The target is a bacterial acylphosphatase.

Target sequence: MVRRVSAYYSGMVQGVGFRFTAESIAGDLGVRGWVKNLRDGRVEIVAEAEEGALKDFLGRIEQSLSRYIRDADVKWQEPTGEFSEFRIAF

Starting nanobody, numbered sequentially along the chain: QVQLVESGGGLVQAGGSLRLSCAASGSVSSIGFVGWYRQAPGKERELVAAIVIFDGFTYYADSVKGRFTISRDNAKNTVYLQMNSLKPEDTAVYYCAADLFGDTSDYWGQGTQVTVSS

Every structure and binding outcome here comes from computation rather than from experiment.

Step 1. In the binder's CDR3, Leu100 grazes target Gly15, and Gly102 grazes target Gln14. What does L100E+G102A do?

Prediction: The variant is predicted to bind worse than the starting design, which remains the baseline. Ala102 makes a backbone hydrogen bond to target Gln14, but binder Asp99 and Ser105 lose hydrogen bonds to target Gly15 and Arg19, respectively. Either replacement may unsettle the loop.

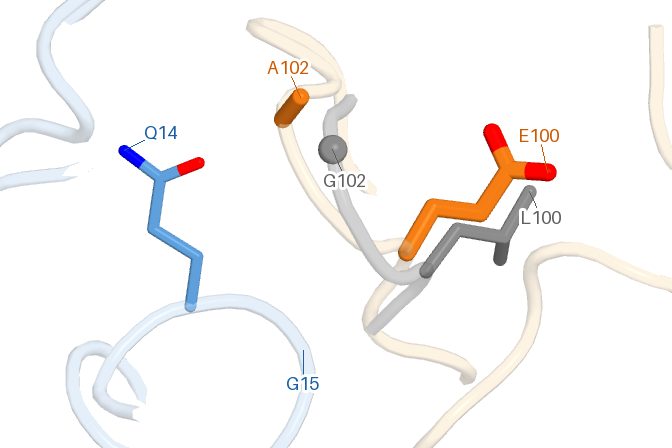
L100E+G102A near target Gln14 and Gly15, with old side chains gray, new ones orange and target residues blue. Here and below, any dashes link polar atoms that lie close in one sampled model; only those that persist from model to model count as bonds in the text.

Step 2. Binder Phe57 rests against target Arg67. Binder Asp99 hydrogen-bonds to the backbone of target Gly15, Val16 and Gly17 and forms a salt bridge with Arg19. How does F57S+D99E fare?

Prediction: Predicted affinity is lower. Ser57 hydrogen-bonds to target Arg67, while Glu99 reaches target Asn37 but gives up Val16 and Phe20. Binder Phe33 also loses its backbone bond to target Gly15. The longer acid may push the target loop away, though neither replacement is isolated.

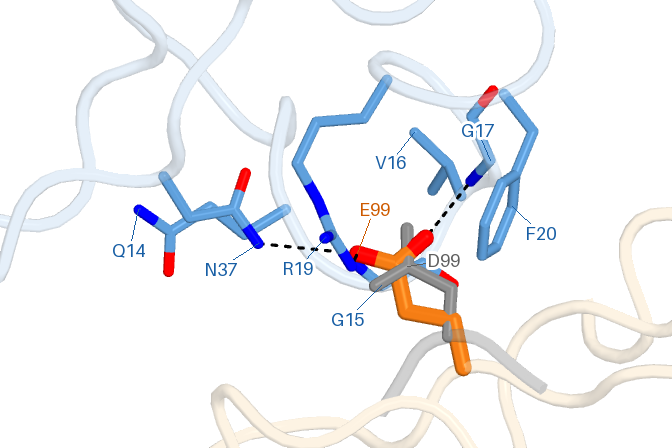
D99E beside target Gly15, Val16, Gly17, Arg19 and Asn37.

Step 3. Phe54, in the binder's CDR2, lies against target Met12 and Tyr68. What follows from F54L?

Prediction: Predicted affinity is about the same, and the baseline stays. Leu54 only brushes target Met12, while binder Val52 gains contact with target Val16. The ring's packing appears dispensable.

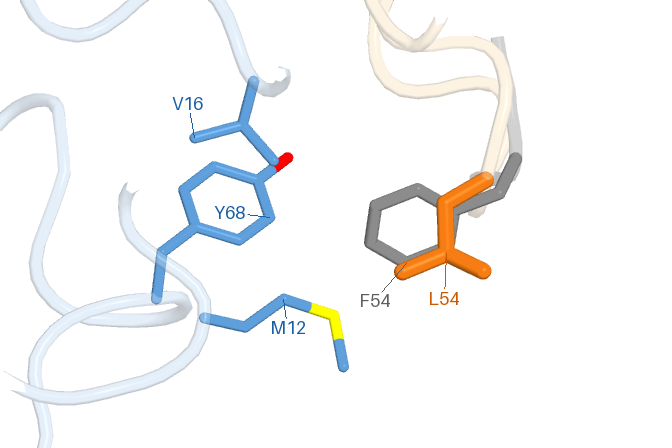
F54L with target Met12, Val16 and Tyr68.

Step 4. Binder Leu100 skims target Gly15, and the backbone of binder Ser105 bonds to target Arg19. What about L100F+S105T?

Prediction: This pair is predicted to bind worse. Phe100 makes only glancing contacts, Thr105 loses the Arg19 bond, and binder Asp103 and Thr104 lose their hold on target Asn37. The added bulk or branching may shift CDR3.

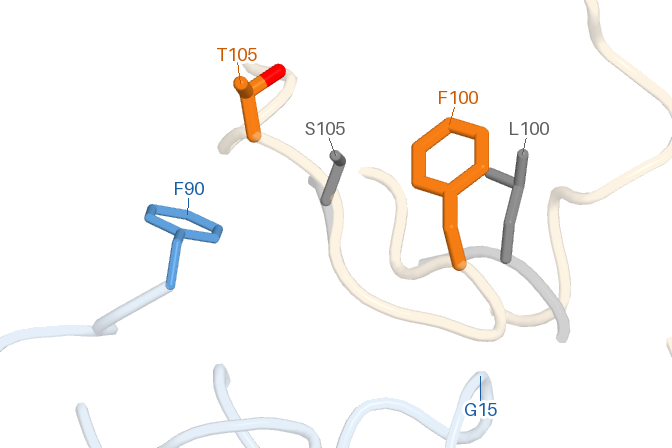
L100F+S105T near target Gly15 and Phe90.

Step 5. Binder Gly102 sits at the fringe of target Gln14. Does G102K matter?

Prediction: Modelled binding hardly changes, and the replacement is not kept. Lys102 also just grazes Gln14, so its long, charged side chain probably points into solvent.

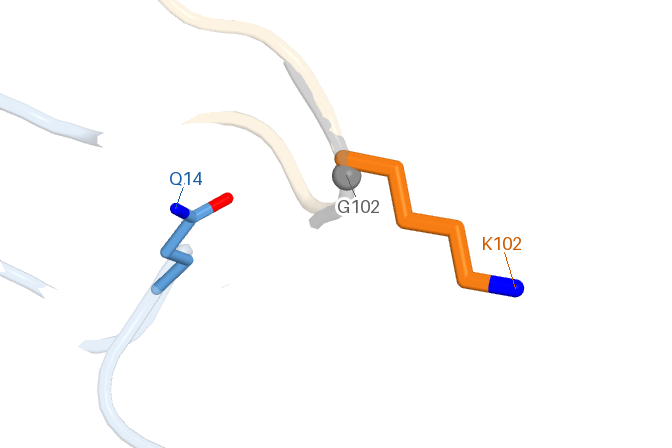
G102K beside target Gln14.

Step 6. Binder Phe101 covers target Gly15, while binder Thr104 touches target Asn37 and bonds through its backbone to Arg19. What comes of F101S+T104V?

Prediction: The variant is predicted to bind about as well, leaving the baseline in place. Ser101 makes little contact, and Val104 preserves both interactions. Neither the ring at 101 nor the hydroxyl at 104 seems essential.

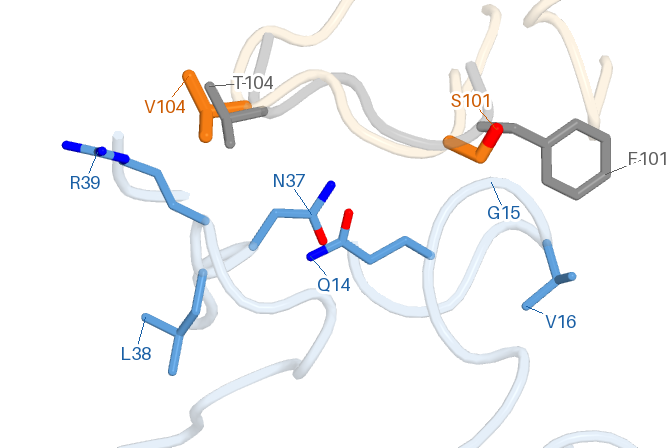
F101S+T104V with target Gln14, Gly15, Asn37 and Arg39.

Step 7. Binder Asp99 engages the target's Gly15 to Gly17 backbone, Arg19 and Phe20. What happens with D99Q?

Prediction: Predicted affinity is far lower, and the nanobody can no longer be placed reliably on the target. Backbone NH groups next to an arginine make a natural anion site, which a longer, neutral amide probably cannot satisfy.

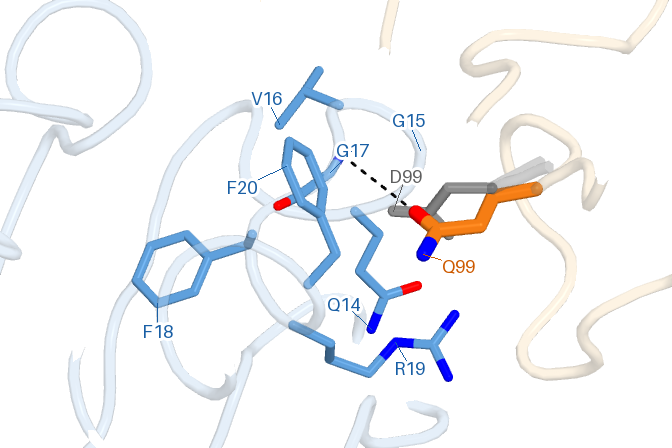
D99Q with target residues Gln14 through Phe20.

Step 8. In the binder's CDR1, Phe33 shares a backbone hydrogen bond with target Gly15 and contacts Val16, Gly17 and Phe20, the stretch that binder Asp99 also holds. How does F33Y+D99R compare?

Prediction: It is predicted to bind far worse, with no dependable binding geometry. Arg99 would bring positive charge next to target Arg19, a likely source of repulsion. The effect of Tyr33 cannot be separated out.

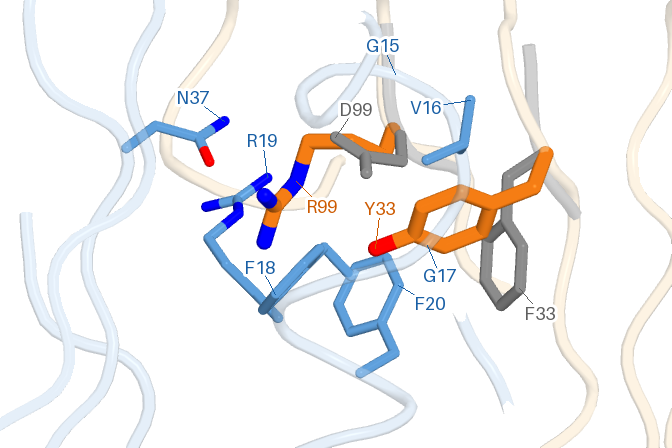
F33Y+D99R laid onto the baseline's pose, with target Gly15 through Phe20 and Asn37.

Step 9. Binder Phe57 contacts target Arg67, and binder Asp99 links the target's Gly15 loop with Arg19. What does F57L+D99E give?

Prediction: The pair lowers predicted affinity. Leu57 touches target Arg67 and Tyr68. Glu99 again trades target Val16 for Asn37, and binder Asp103 again loses its bond to that asparagine. The resemblance to step 2 suggests that the right charge at 99 also needs the right length.

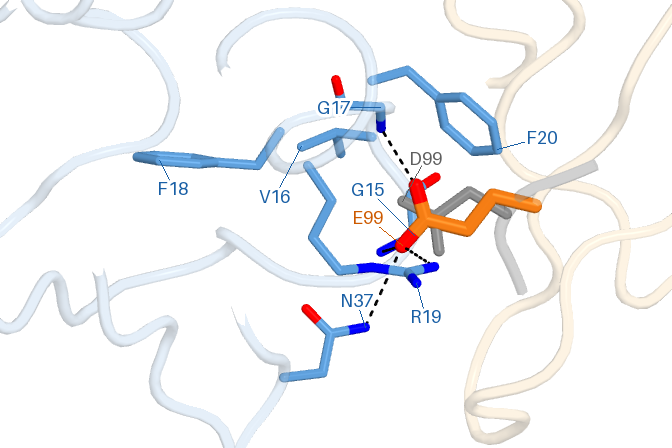
D99E among target Gly15 through Phe20 and Asn37.

Step 10. Binder Ala97 lightly touches target Phe20, and binder Asp99 pairs with target Arg19. What is the effect of A97P+D99K?

Prediction: Binding is predicted to be far worse, and no trustworthy complex emerges. Charge reversal at the anion site is a plausible cause, although proline could also distort the strand leading into CDR3.

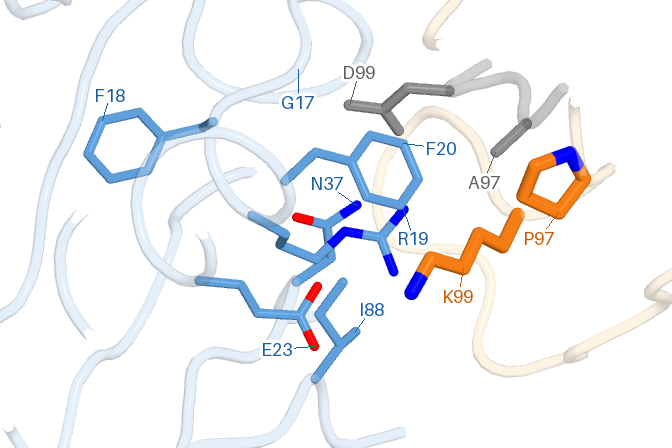
A97P+D99K laid onto the baseline's pose, near target Arg19, Phe20 and Glu23.

Step 11. Binder Thr104 leans on target Asn37, with its backbone bonded to target Arg19. What does T104L do?

Prediction: The variant is predicted to bind better and becomes the baseline. Leu104 keeps both interactions and extends to target Arg39, while binder Phe54 gains contact with target Val16. Leucine probably reaches the nonpolar part of the arginine side chain, which the shorter threonine and valine miss.

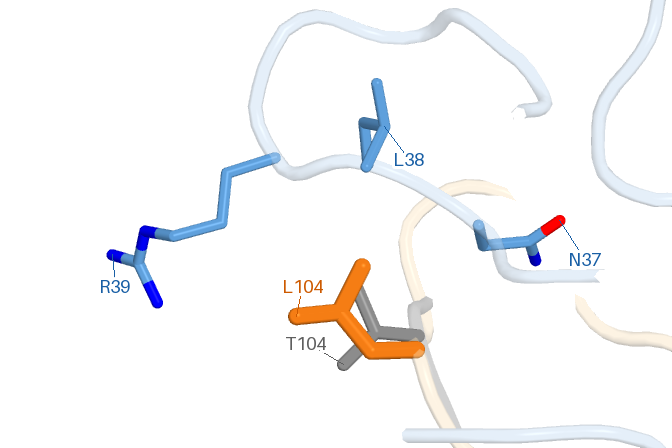
T104L beside target Asn37, Leu38 and Arg39.

Step 12. Binder Ala98, at the base of CDR3, has only marginal contact with target Phe20. How does A98D fare?

Prediction: Predicted affinity is far lower. The binding mode becomes uncertain, so contacts offer no explanation. A charge in this probably cramped position may disrupt the support for neighboring Asp99.

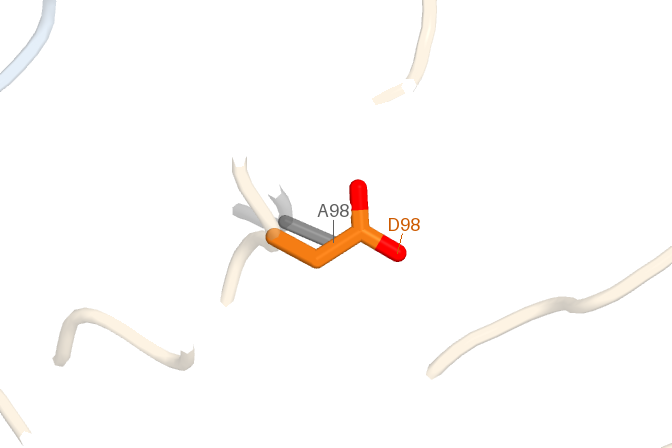
A98D, with no target residue close enough to draw.

Step 13. In the binder's CDR2, Ile53 has no persistent target contact, and Phe57 lies against target Arg67. What results from I53L+F57S?

Prediction: Predicted affinity is higher, and both replacements join the baseline. Ser57 hydrogen-bonds to Arg67, while Leu53 still makes no lasting contact. A small polar partner may suit the arginine, or Leu53 may help shape the loop, so the credit belongs to the pair. Ser57 also appears in step 2, which further implicates Glu99 in that loss.

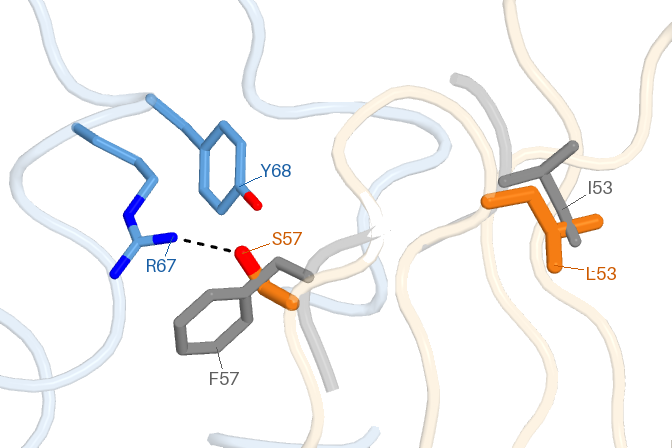
I53L+F57S near target Arg67 and Tyr68.

Step 14. In this baseline, binder Asp99 bonds to target Gly15, Gly17 and Arg19, and binder Leu104 lies along target Asn37, Leu38 and Arg39. What about D99E+L104T?

Prediction: The design is predicted to bind far worse. Glu99 gains target Asn37 but leaves Phe20, and Thr104 retains only Asn37. Backbone bonds from binder positions 103 to 105 disappear. New contacts elsewhere, including a salt bridge from binder Asp106 to target Arg19, apparently cannot offset a longer acid combined with the reversal of step 11.

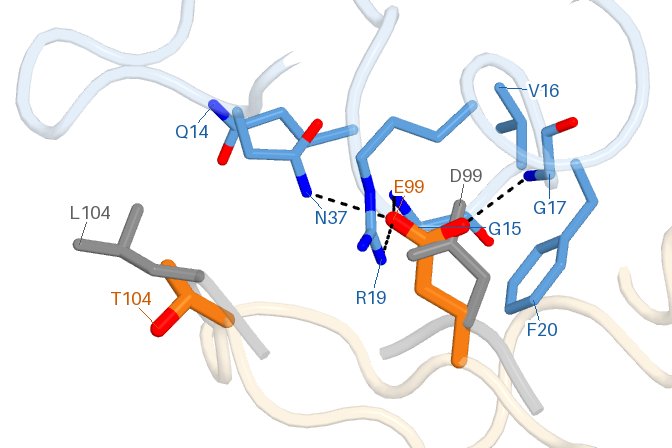
D99E+L104T with target Gly15, Gly17, Arg19, Phe20 and Asn37.

Step 15. Binder Ser105 hydrogen-bonds through its backbone to target Arg19. What follows from S105G?

Prediction: Expected affinity is essentially unchanged, and the baseline keeps serine. Gly105 makes the same bond, which needs no side chain. Threonine loses that bond in step 4, though alongside another replacement.

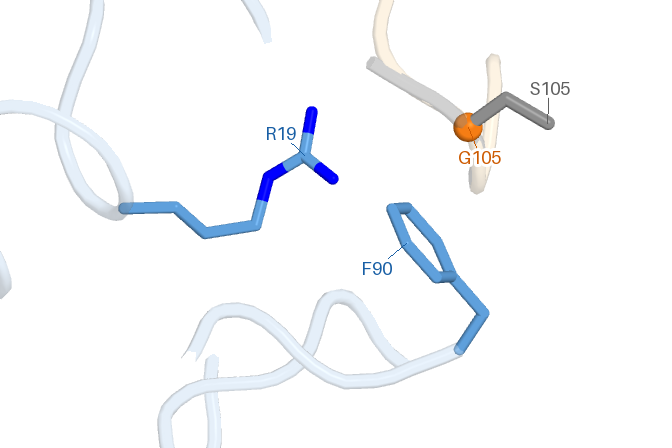
S105G with target Arg19 and Phe90.

Step 16. Binder Phe33 nestles against target Val16, Gly17 and Phe20 and bonds to the backbone of Gly15. How does F33L compare?

Prediction: It is predicted to bind far worse. Leu33 keeps the same partners, so its own contacts do not explain the drop. However, binder Asp99 loses its bond to target Gly15, and binder Trp108 leaves target Phe20. The flat ring may seat the interface in a way leucine cannot.

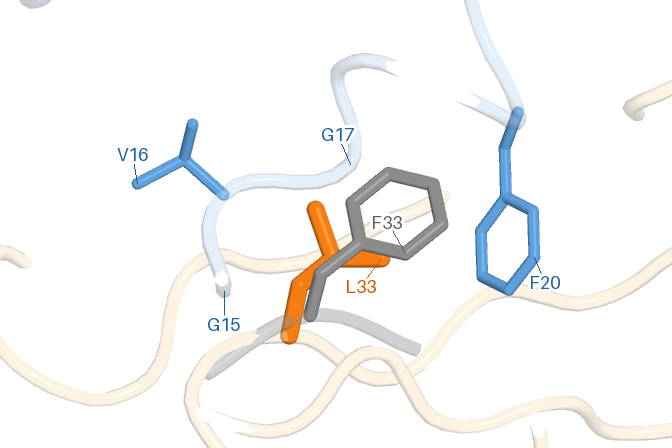
F33L beside target Gly15, Val16, Gly17 and Phe20.

Step 17. Binder Ala98 grazes target Phe20, while binder Leu104 covers target Asn37 to Arg39. What does A98V+L104E give?

Prediction: Predicted affinity is far lower. Val98 still makes little contact, and Glu104 exchanges leucine's packing for a salt bridge with target Arg39. An exposed ion pair may be worth less than that packing, or valine may crowd the base of the loop.

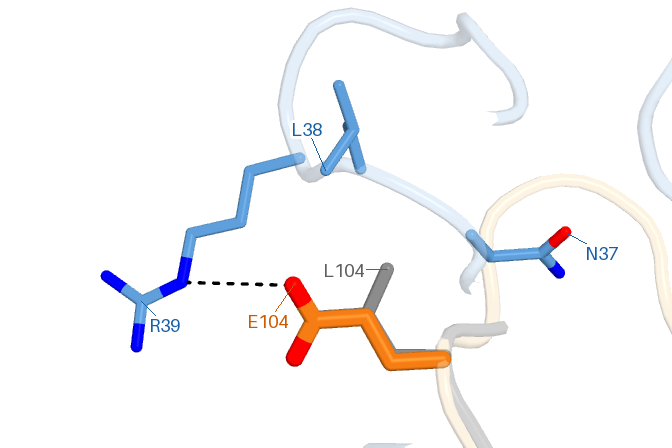
L104E beside target Asn37, Leu38 and Arg39.

The best design overall carries I53L+F57S+T104L and is predicted to bind far better than the start, with a confidently modelled interface.

Final sequence: QVQLVESGGGLVQAGGSLRLSCAASGSVSSIGFVGWYRQAPGKERELVAAIVLFDGSTYYADSVKGRFTISRDNAKNTVYLQMNSLKPEDTAVYYCAADLFGDLSDYWGQGTQVTVSS

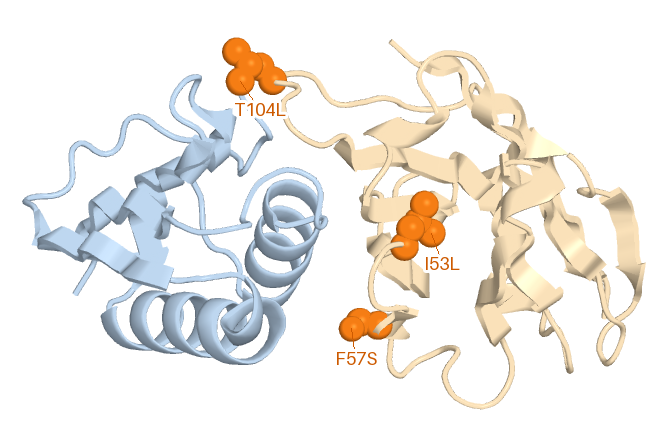
The final complex, with the target pale blue, the binder pale orange and side chains that differ from the start as orange spheres.

The predictions favor a binder built around the target's Gly15 to Phe20 stretch, with a short acid, Asp99, facing the backbone and Arg19, and an aromatic Phe33 alongside. They also favor leucine at binder position 104, against target Asn37 to Arg39, and the binder pair Leu53 and Ser57, whose serine bonds to target Arg67. The modelled salt bridges from binder Arg45 to target Glu23 and from binder Asp55 to target Arg67 persist but go untested.

Binder positions 54, 101, 102 and 105 each tolerate a replacement without predicted gain. The predictions argue against lengthening, neutralizing or reversing the acid at 99, putting leucine at 33, or placing aspartate at 98. Paired replacements also cast doubt, less directly, on changing Leu100, enlarging Ala98 and making position 104 acidic.